Our target is a Clp R domain-containing protein from Planctomycetaceae, or possibly one domain of it: MPLARQVDVMFDQFTDSARQSMQVANREANHNGHQYIGNLHIFIAILDTDPAILDMPGIDLIQLRNTANEIVSTTPSSGIKQTFEHALALNKKYKTDAVDTPHLLLGMLTEPDESVRLLLDRANLDIEQLRMHLLQQLKNR

Our starting binder is an antibody Fv: VH: EVQLVESGGGLVQPGGSLRLSCAASGFTSDYDYTHWVRQAPGKGLEWLGEISLYRGKTDYADSVKGRFTISADTSKNTAYLQMNSLRAEDTAVYYCARMPIGSRSEGRDYWGQGTLVTVSS VL: DIQMTQSPSSLSASVGDRVTITCRASQDFFIFLAWYQQKPGKAPKLLIYSFSILSSGVPSRFSGSGSGTDFTLTISSLQPEDFATYYCQQEYFTPYTFGQGTKVEIK

Backbone model:
Amino acid sequence: MPLARQVDVMFDQFTDSARQSMQVANREANHNGHQYIGNLHIFIAILDTDPAILDMPGIDLIQLRNTANEIVSTTPSSGIKQTFEHALALNKKYKTDAVDTPHLLLGMLTEPDESVRLLLDRANLDIEQLRMHLLQQLKNR
Amino acid sequence: EVQLVESGGGLVQPGGSLRLSCAASGFTSDYDYTHWVRQAPGKGLEWLGEISLYRGKTDYADSVKGRFTISADTSKNTAYLQMNSLRAEDTAVYYCARMPIGSRSEGRDYWGQGTLVTVSS
Amino acid sequence: DIQMTQSPSSLSASVGDRVTITCRASQDFFIFLAWYQQKPGKAPKLLIYSFSILSSGVPSRFSGSGSGTDFTLTISSLQPEDFATYYCQQEYFTPYTFGQGTKVEIK
């Protein structure tokens, strides 16, 4: 069964890095036997392709990735449509050239689904501290 | 200086087994996936499967599932293709390829030059 | 499995011509399509990934476009070194199937 097309978005508005992260997210979904791409597939993909974006005090990237892997295997993900809508809105709001990996992460933090909320809880992440860090990354890029 | 080298090809009888190796050099830890692709003489490309080098997860094409096994030894930076129950239609040049994973990837795959496997009586 | 059908199977063109190769999938899939060039006796070389992004070092005369099930590789001005066979590959759902190839002959 092919993965269902989940959003009607033109990826020509994404940077090459964001498109590459989406390709890796698709591979994460396939390796988990999932017929969808969810927020944590994207989160894991960004950790693999652009880990520097989450280089901040109090984050152990290996533990964070392991926690995300555990949640993605047991918790269905929804909300990727909202994640992309928020990422596009952030691109417009901050007048960036294209949607990049910080926009995708901020998008899923703007309207977290259950899988994202579980990740934040189990990884003991402060959502406002994380958002502020990602906003800084967005401006630096 | 980034290089993939396949080895282990040769002539084998039907029903036999062969193990191919894909040795990598010059890669950083950012590369996670290795693919195997074959090309029968005068034919197109056929994707056979892949392995996540650091997670060990594999996936296979239906044409080889159950007969071929992909594995890796990360300490040797080498992936393997174990081919069992070989048939004449498995005669092909076998390639390995890697996809880079990192924060500033150039979107490049790297390919070996291929190793020939001939399955013939 | 997602079947990938390329058109044409072969073509002949002159240096300087605009060449278009199409790839059609048997079902809808997302943007995860790659184009490869293969010259005789050599390994394939990635030209385009995510349907439209040029791989590093690929000349700008190559471009990719498409949506849904229909994707196109374009060579805006064919050069002698572009004699090769071209393959599309979907990377959306395993097995990551290739098209059957399009052979481009110069002259």

Binder residues carry H: or L: for the heavy or light chain, numbered sequentially along each, and target residues have no prefix. Every structure and outcome here is a model's prediction, untested by experiment.

The site is mostly helical and rich in polar side chains. At the start, the heavy chain forms salt bridges from H:E50 to R27 and from H:R55 to E28. The light chain covers F11, D16, R19, M22, Q23 and N26. Each step modifies the best design so far.

## Step 1: L:I31L + L:Y92I

We begin with L:I31L + L:Y92I, and predicted affinity decreases. L:I31, in CDR-L1, rests against F11. L:Y92, in CDR-L3, lies against P2 and N26 and hydrogen-bonds to the backbone of target L3, while its own backbone bonds to N26 and N30. The variant cannot be placed reliably, so we cannot read its contacts, and the pairing hides which change is responsible. We keep neither.

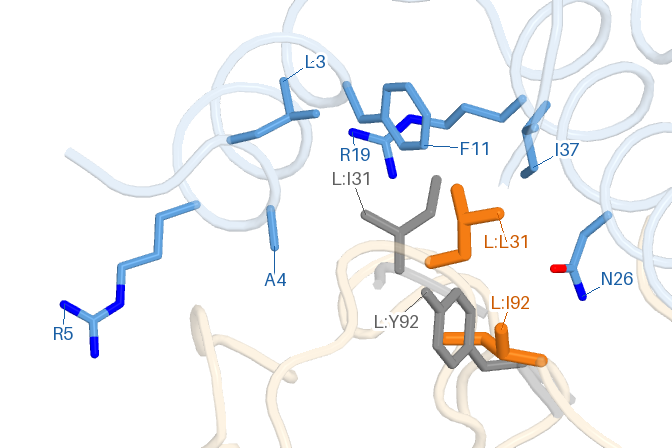
L:I31L + L:Y92I near target L3, F11 and N26, with old side chains gray, new ones orange and target residues blue. Only one of the repeated predictions is pictured each time, with dashes for its possible hydrogen bonds; a bond that most other predictions lack is treated as absent in the text.

## Step 2: L:F32L

L:F32L is strongly disfavored by the calculation. This CDR-L1 phenylalanine spreads across M22, Q23 and N26, and with leucine the model finds no convincing arrangement. Both are hydrophobic, so the broad, flat ring is probably what suits this helix face.

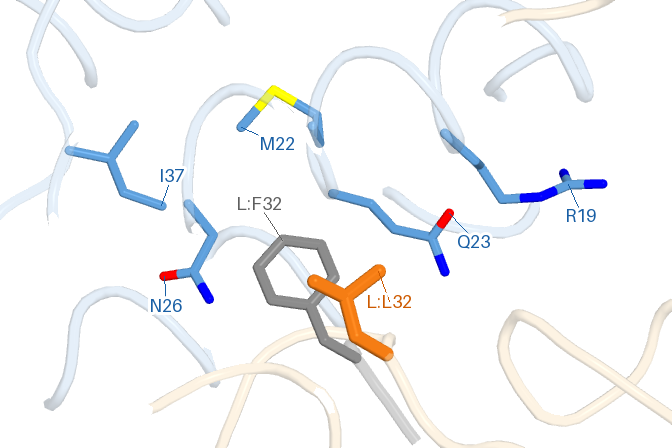
L:F32L beside M22, Q23 and N26.

## Step 3: H:S52A

With H:S52A, predicted affinity is essentially unchanged. Serine and alanine both merely graze H31 from CDR-H2, suggesting that the hydroxyl contributes little. We stay with serine.

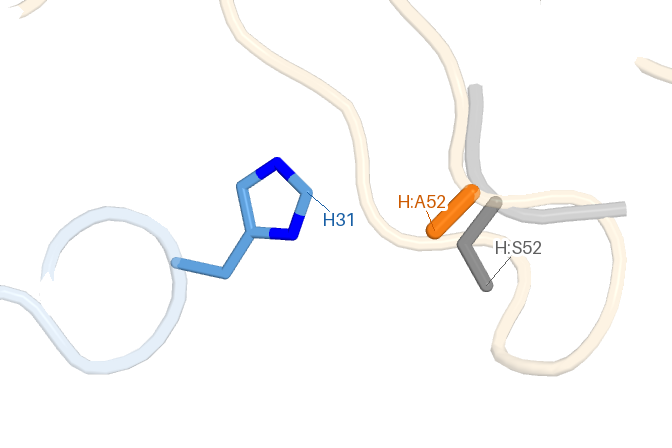
H:S52A beside target H31.

## Step 4: L:F29L + L:I53R

Now take L:F29L + L:I53R: predicted affinity increases, and both changes go forward. In CDR-L2, L:I53 leans on D16 and R19. Arginine preserves that packing and adds a salt bridge to D16 and a hydrogen bond to the F14 backbone, which plausibly outweigh its closeness to the positive R19. Elsewhere, H:Y33 gains a hydrogen bond to E28, L:S50 gains a backbone hydrogen bond with R19, and L:T94 meets N30.

Neither L:F29 nor its replacement in CDR-L1 touches the target consistently. Arginine is thus the easier explanation, but the pair does not isolate it.

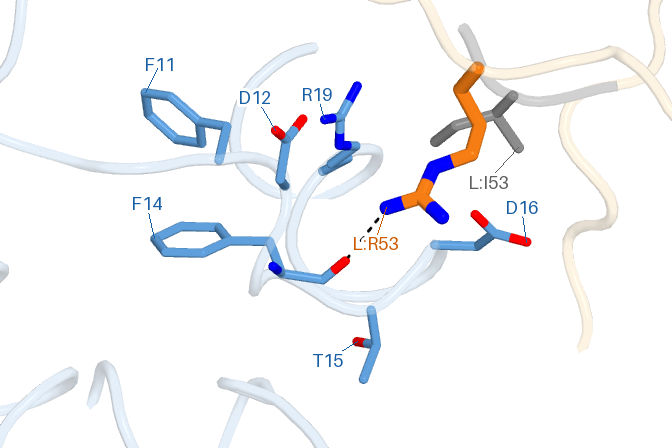
L:I53R with F14, D16 and R19.

## Step 5: H:M99L + L:I31D

The predicted effect of H:M99L + L:I31D is negative. H:M99, in CDR-H3, brushes Q20, Q23 and R27, whereas leucine makes no lasting contact. L:D31 still meets F11, though a carboxylate is generally a poor partner for a nonpolar ring. The binder shifts: L:F32 reaches F11, but H:Y33 loses its bond to E28 and its packing with H31, and H:E50 loses its bond to H31. Either change could be responsible, and we drop both.

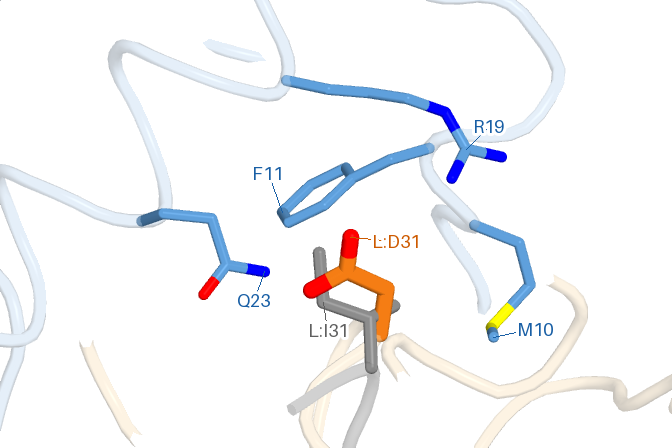
L:I31D with M10, F11, R19 and Q23.

## Step 6: L:I31F

On its own, L:I31F is far inferior by the score. You might expect a ring to pair well with F11, yet the isoleucine contact gives way to a complex too uncertain to interpret. Perhaps this space suits only a compact, branched nonpolar side chain, which would also fit the paired results with leucine and aspartate.

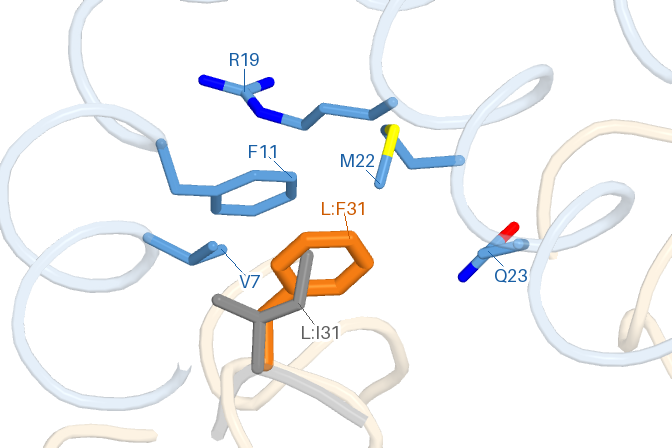
L:I31F among V7, F11, R19 and M22.

## Step 7: H:G102E + L:D28S

Predicted affinity decreases sharply with H:G102E + L:D28S. H:G102, in CDR-H3, skims D48 and T49, while L:D28, in CDR-L1, has no stable partner on the target. Glutamate might be repelled by D48, but we have no dependable structure to check, and the light-chain change may also matter.

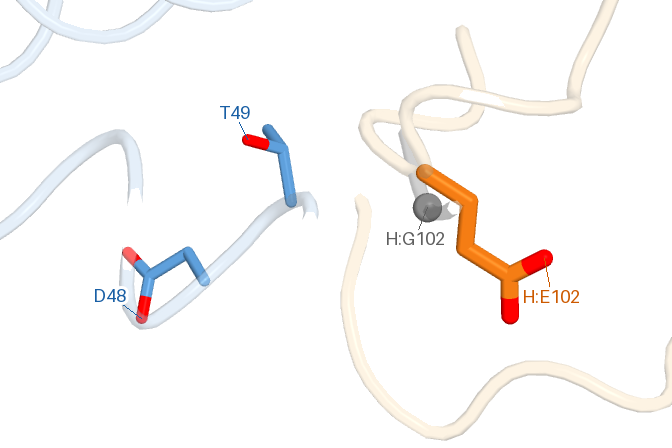
H:G102E near D48 and T49.

## Step 8: H:G102N

What about H:G102N? The predicted effect is roughly neutral, so glycine stays. Its faint contact with D48 and T49 becomes a faint contact with T49 alone. A modest, uncharged side chain apparently fits here without adding anything useful.

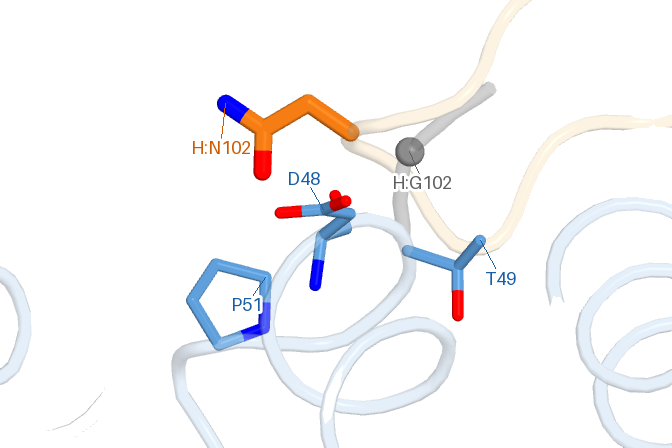
H:G102N near D48, T49 and P51.

## Step 9: H:G102M + H:S105E

The calculation strongly disfavors H:G102M + H:S105E, both in CDR-H3. Beforehand, the glycine sits at the edge of D48 and T49, and H:S105 hydrogen-bonds to Q20. Afterward, the binder's placement is uncertain. Methionine may crowd the loop, or glutamate may disturb the Q20 contact; we cannot separate the two.

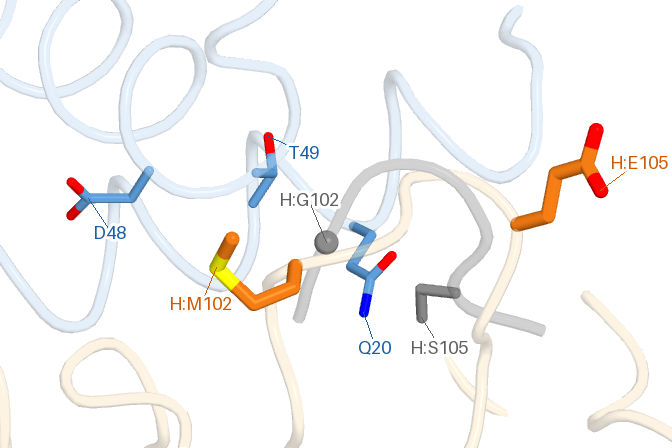
H:G102M + H:S105E with Q20, D48 and T49.

## Step 10: H:E50R

H:E50R has a large negative predicted effect. This CDR-H2 glutamate forms a salt bridge with R27, and also touches and hydrogen-bonds to H31. The arginine variant yields no trustworthy complex. The likely reason is that a positive group now faces R27, turning attraction into repulsion.

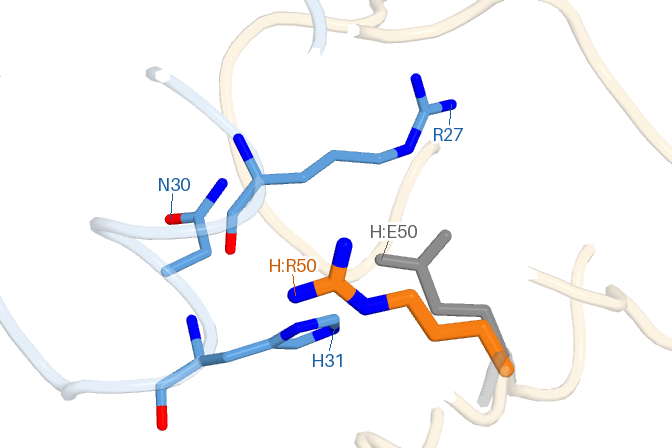
H:E50R, overlaid on the earlier design's pose, with R27, N30 and H31.

## Step 11: L:S50G

L:S50G comes out about level by the score. In CDR-L2, serine lies against R19 and hydrogen-bonds to Q23. Glycine gives up those contacts but retains the backbone hydrogen bond with R19, so the side chain seems dispensable. With nothing gained, we keep serine.

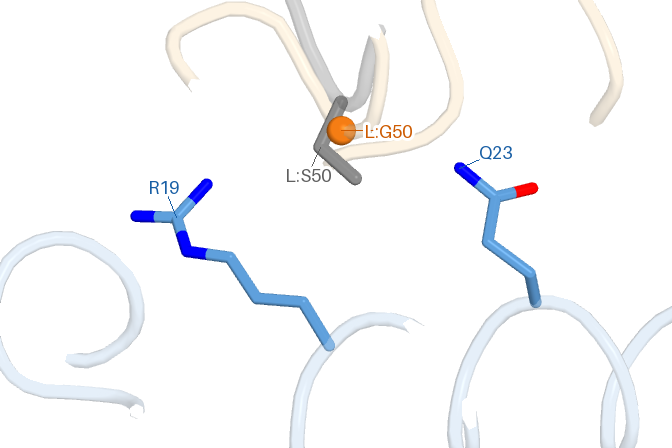
L:S50G beside R19 and Q23.

## Step 12: L:Y92K

L:Y92K is favored by the calculation and joins the best design so far. Going into this step, the tyrosine no longer shows its initial contacts with target P2 and L3, only the backbone hydrogen bonds with N26 and N30. Lysine preserves those and adds a hydrogen bond to N26. A flexible donor may simply serve this amide better than a ring does.

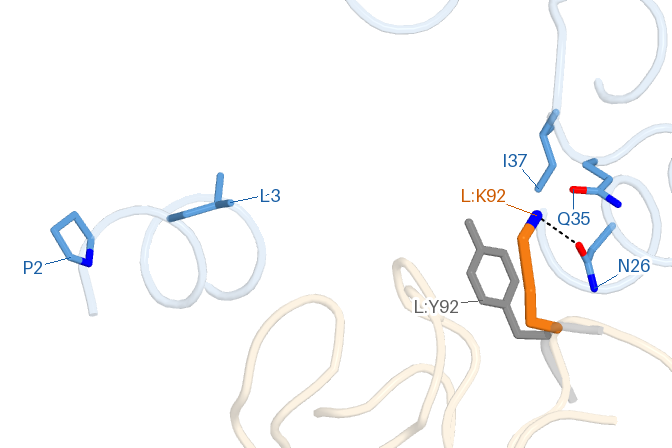
L:Y92K with P2, N26, Q35 and I37.

## Step 13: H:K57R

With H:K57R, predicted affinity increases, and we carry it forward. Lysine in this CDR-H2 position hardly reaches H31. Arginine settles against that histidine, hydrogen-bonds to it and forms a salt bridge with E28, probably because its broad guanidinium group can span both partners. CDR-H3 adjusts too: H:I101 gains packing with Q23 and R27, and H:S103 trades its backbone bond with T49 for one with Q20.

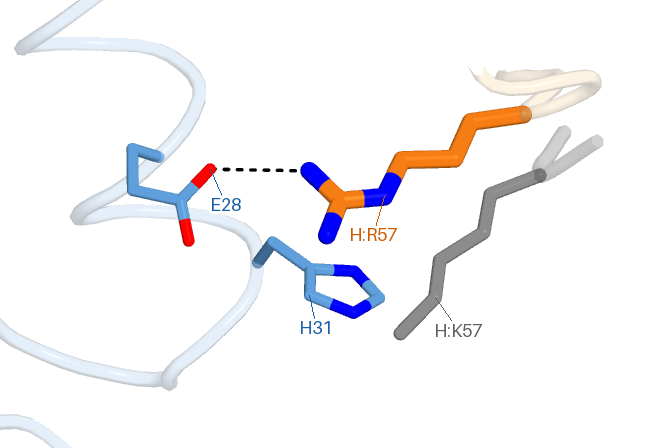
H:K57R beside E28 and H31.

## Step 14: H:G102Y

H:G102Y is much inferior by the score. Glycine now lightly touches Q20, V24 and T49. Tyrosine rests on V24, and L:S50 gains a bond to Q23, but packing is lost between H:R104 and D50, L:Y49 and Q20, and L:S50 and R19. The ring seems to win a local contact at the expense of the wider fit. A size limit would agree with asparagine being tolerated and with the results for the glutamate and methionine pairs.

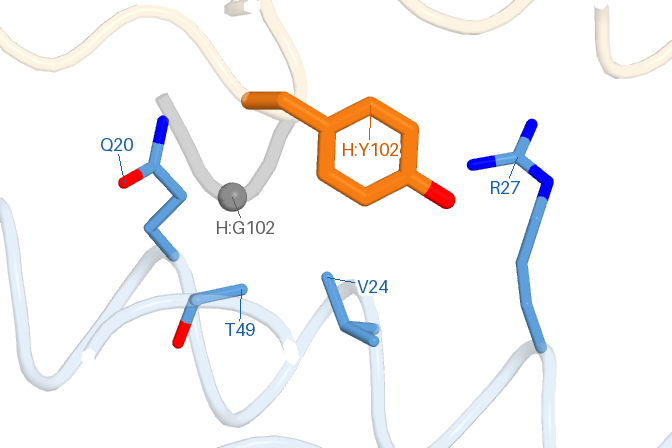
H:G102Y among Q20, V24, R27 and T49.

## Step 15: L:E91N

For L:E91N, the predicted effect is negative. Asparagine keeps this CDR-L3 position's backbone bond with N26 but loses glutamate's hydrogen bond to Q23, perhaps because it is shorter and uncharged. H:I101 also lets go of Q23, while H:S103 and L:Y49 lose contacts with Q20. Glutamate stays.

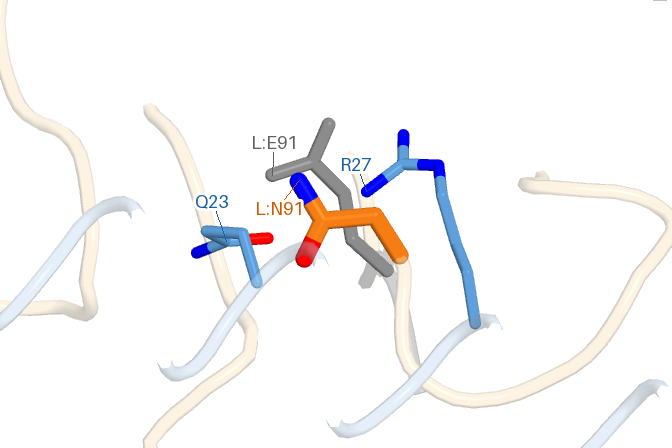
L:E91N near Q23 and R27.

## Step 16: H:E50D

H:E50D makes predicted affinity decrease steeply. Aspartate still forms the salt bridge with R27, so the local contact does not explain the result. Farther away, H:I101 loses Q23 and R27 and H:R104 loses its packing with D50, although H:Y31 gains D48 and L:S50 bonds to Q23. Possibly the shorter acid reaches R27 only by reseating the interface.

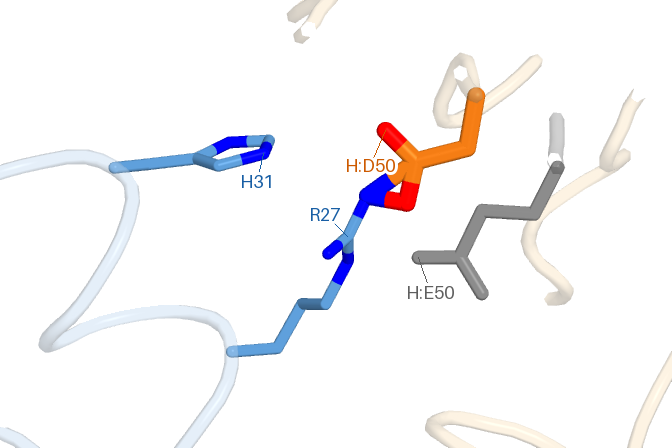
H:E50D beside R27 and H31.

## The resulting design

The best design overall carries H:K57R + L:F29L + L:I53R + L:Y92K. It is far superior to the start by the score, and its interface is predicted with confidence.

Here is its sequence: VH: EVQLVESGGGLVQPGGSLRLSCAASGFTSDYDYTHWVRQAPGKGLEWLGEISLYRGRTDYADSVKGRFTISADTSKNTAYLQMNSLRAEDTAVYYCARMPIGSRSEGRDYWGQGTLVTVSS VL: DIQMTQSPSSLSASVGDRVTITCRASQDLFIFLAWYQQKPGKAPKLLIYSFSRLSSGVPSRFSGSGSGTDFTLTISSLQPEDFATYYCQQEKFTPYTFGQGTKVEIK

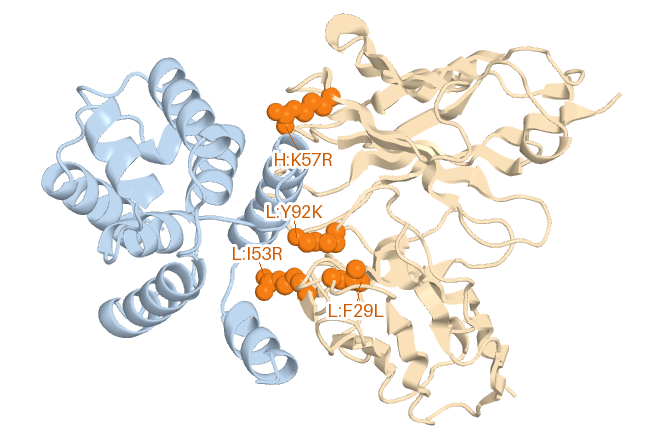
The whole final complex, with the target pale blue, the binder pale orange and the side chains that differ from the start as orange spheres.

So what does this target want? The predictions favor matched charges with enough reach: glutamate at H:50 for R27, arginine at H:57 for E28 and H31, and probably arginine at L:53 for D16, though that one arrives together with L:F29L. H:R55 and H:R104 also pair with target acids in the model, but no step varies them.

Along the light chain, the predictions favor isoleucine at L:31 against F11, an aromatic ring at L:32 over M22, Q23 and N26, glutamate at L:91 for Q23, and lysine at L:92 for N26. Trimming the serine at H:52 or L:50 makes little difference.

They disfavor a ring at L:31, leucine at L:32, asparagine at L:91 and a bulky residue at H:102, where glycine or asparagine fits. At H:50, they argue against both reversing the charge and shortening the acid: length appears to matter there as well as charge.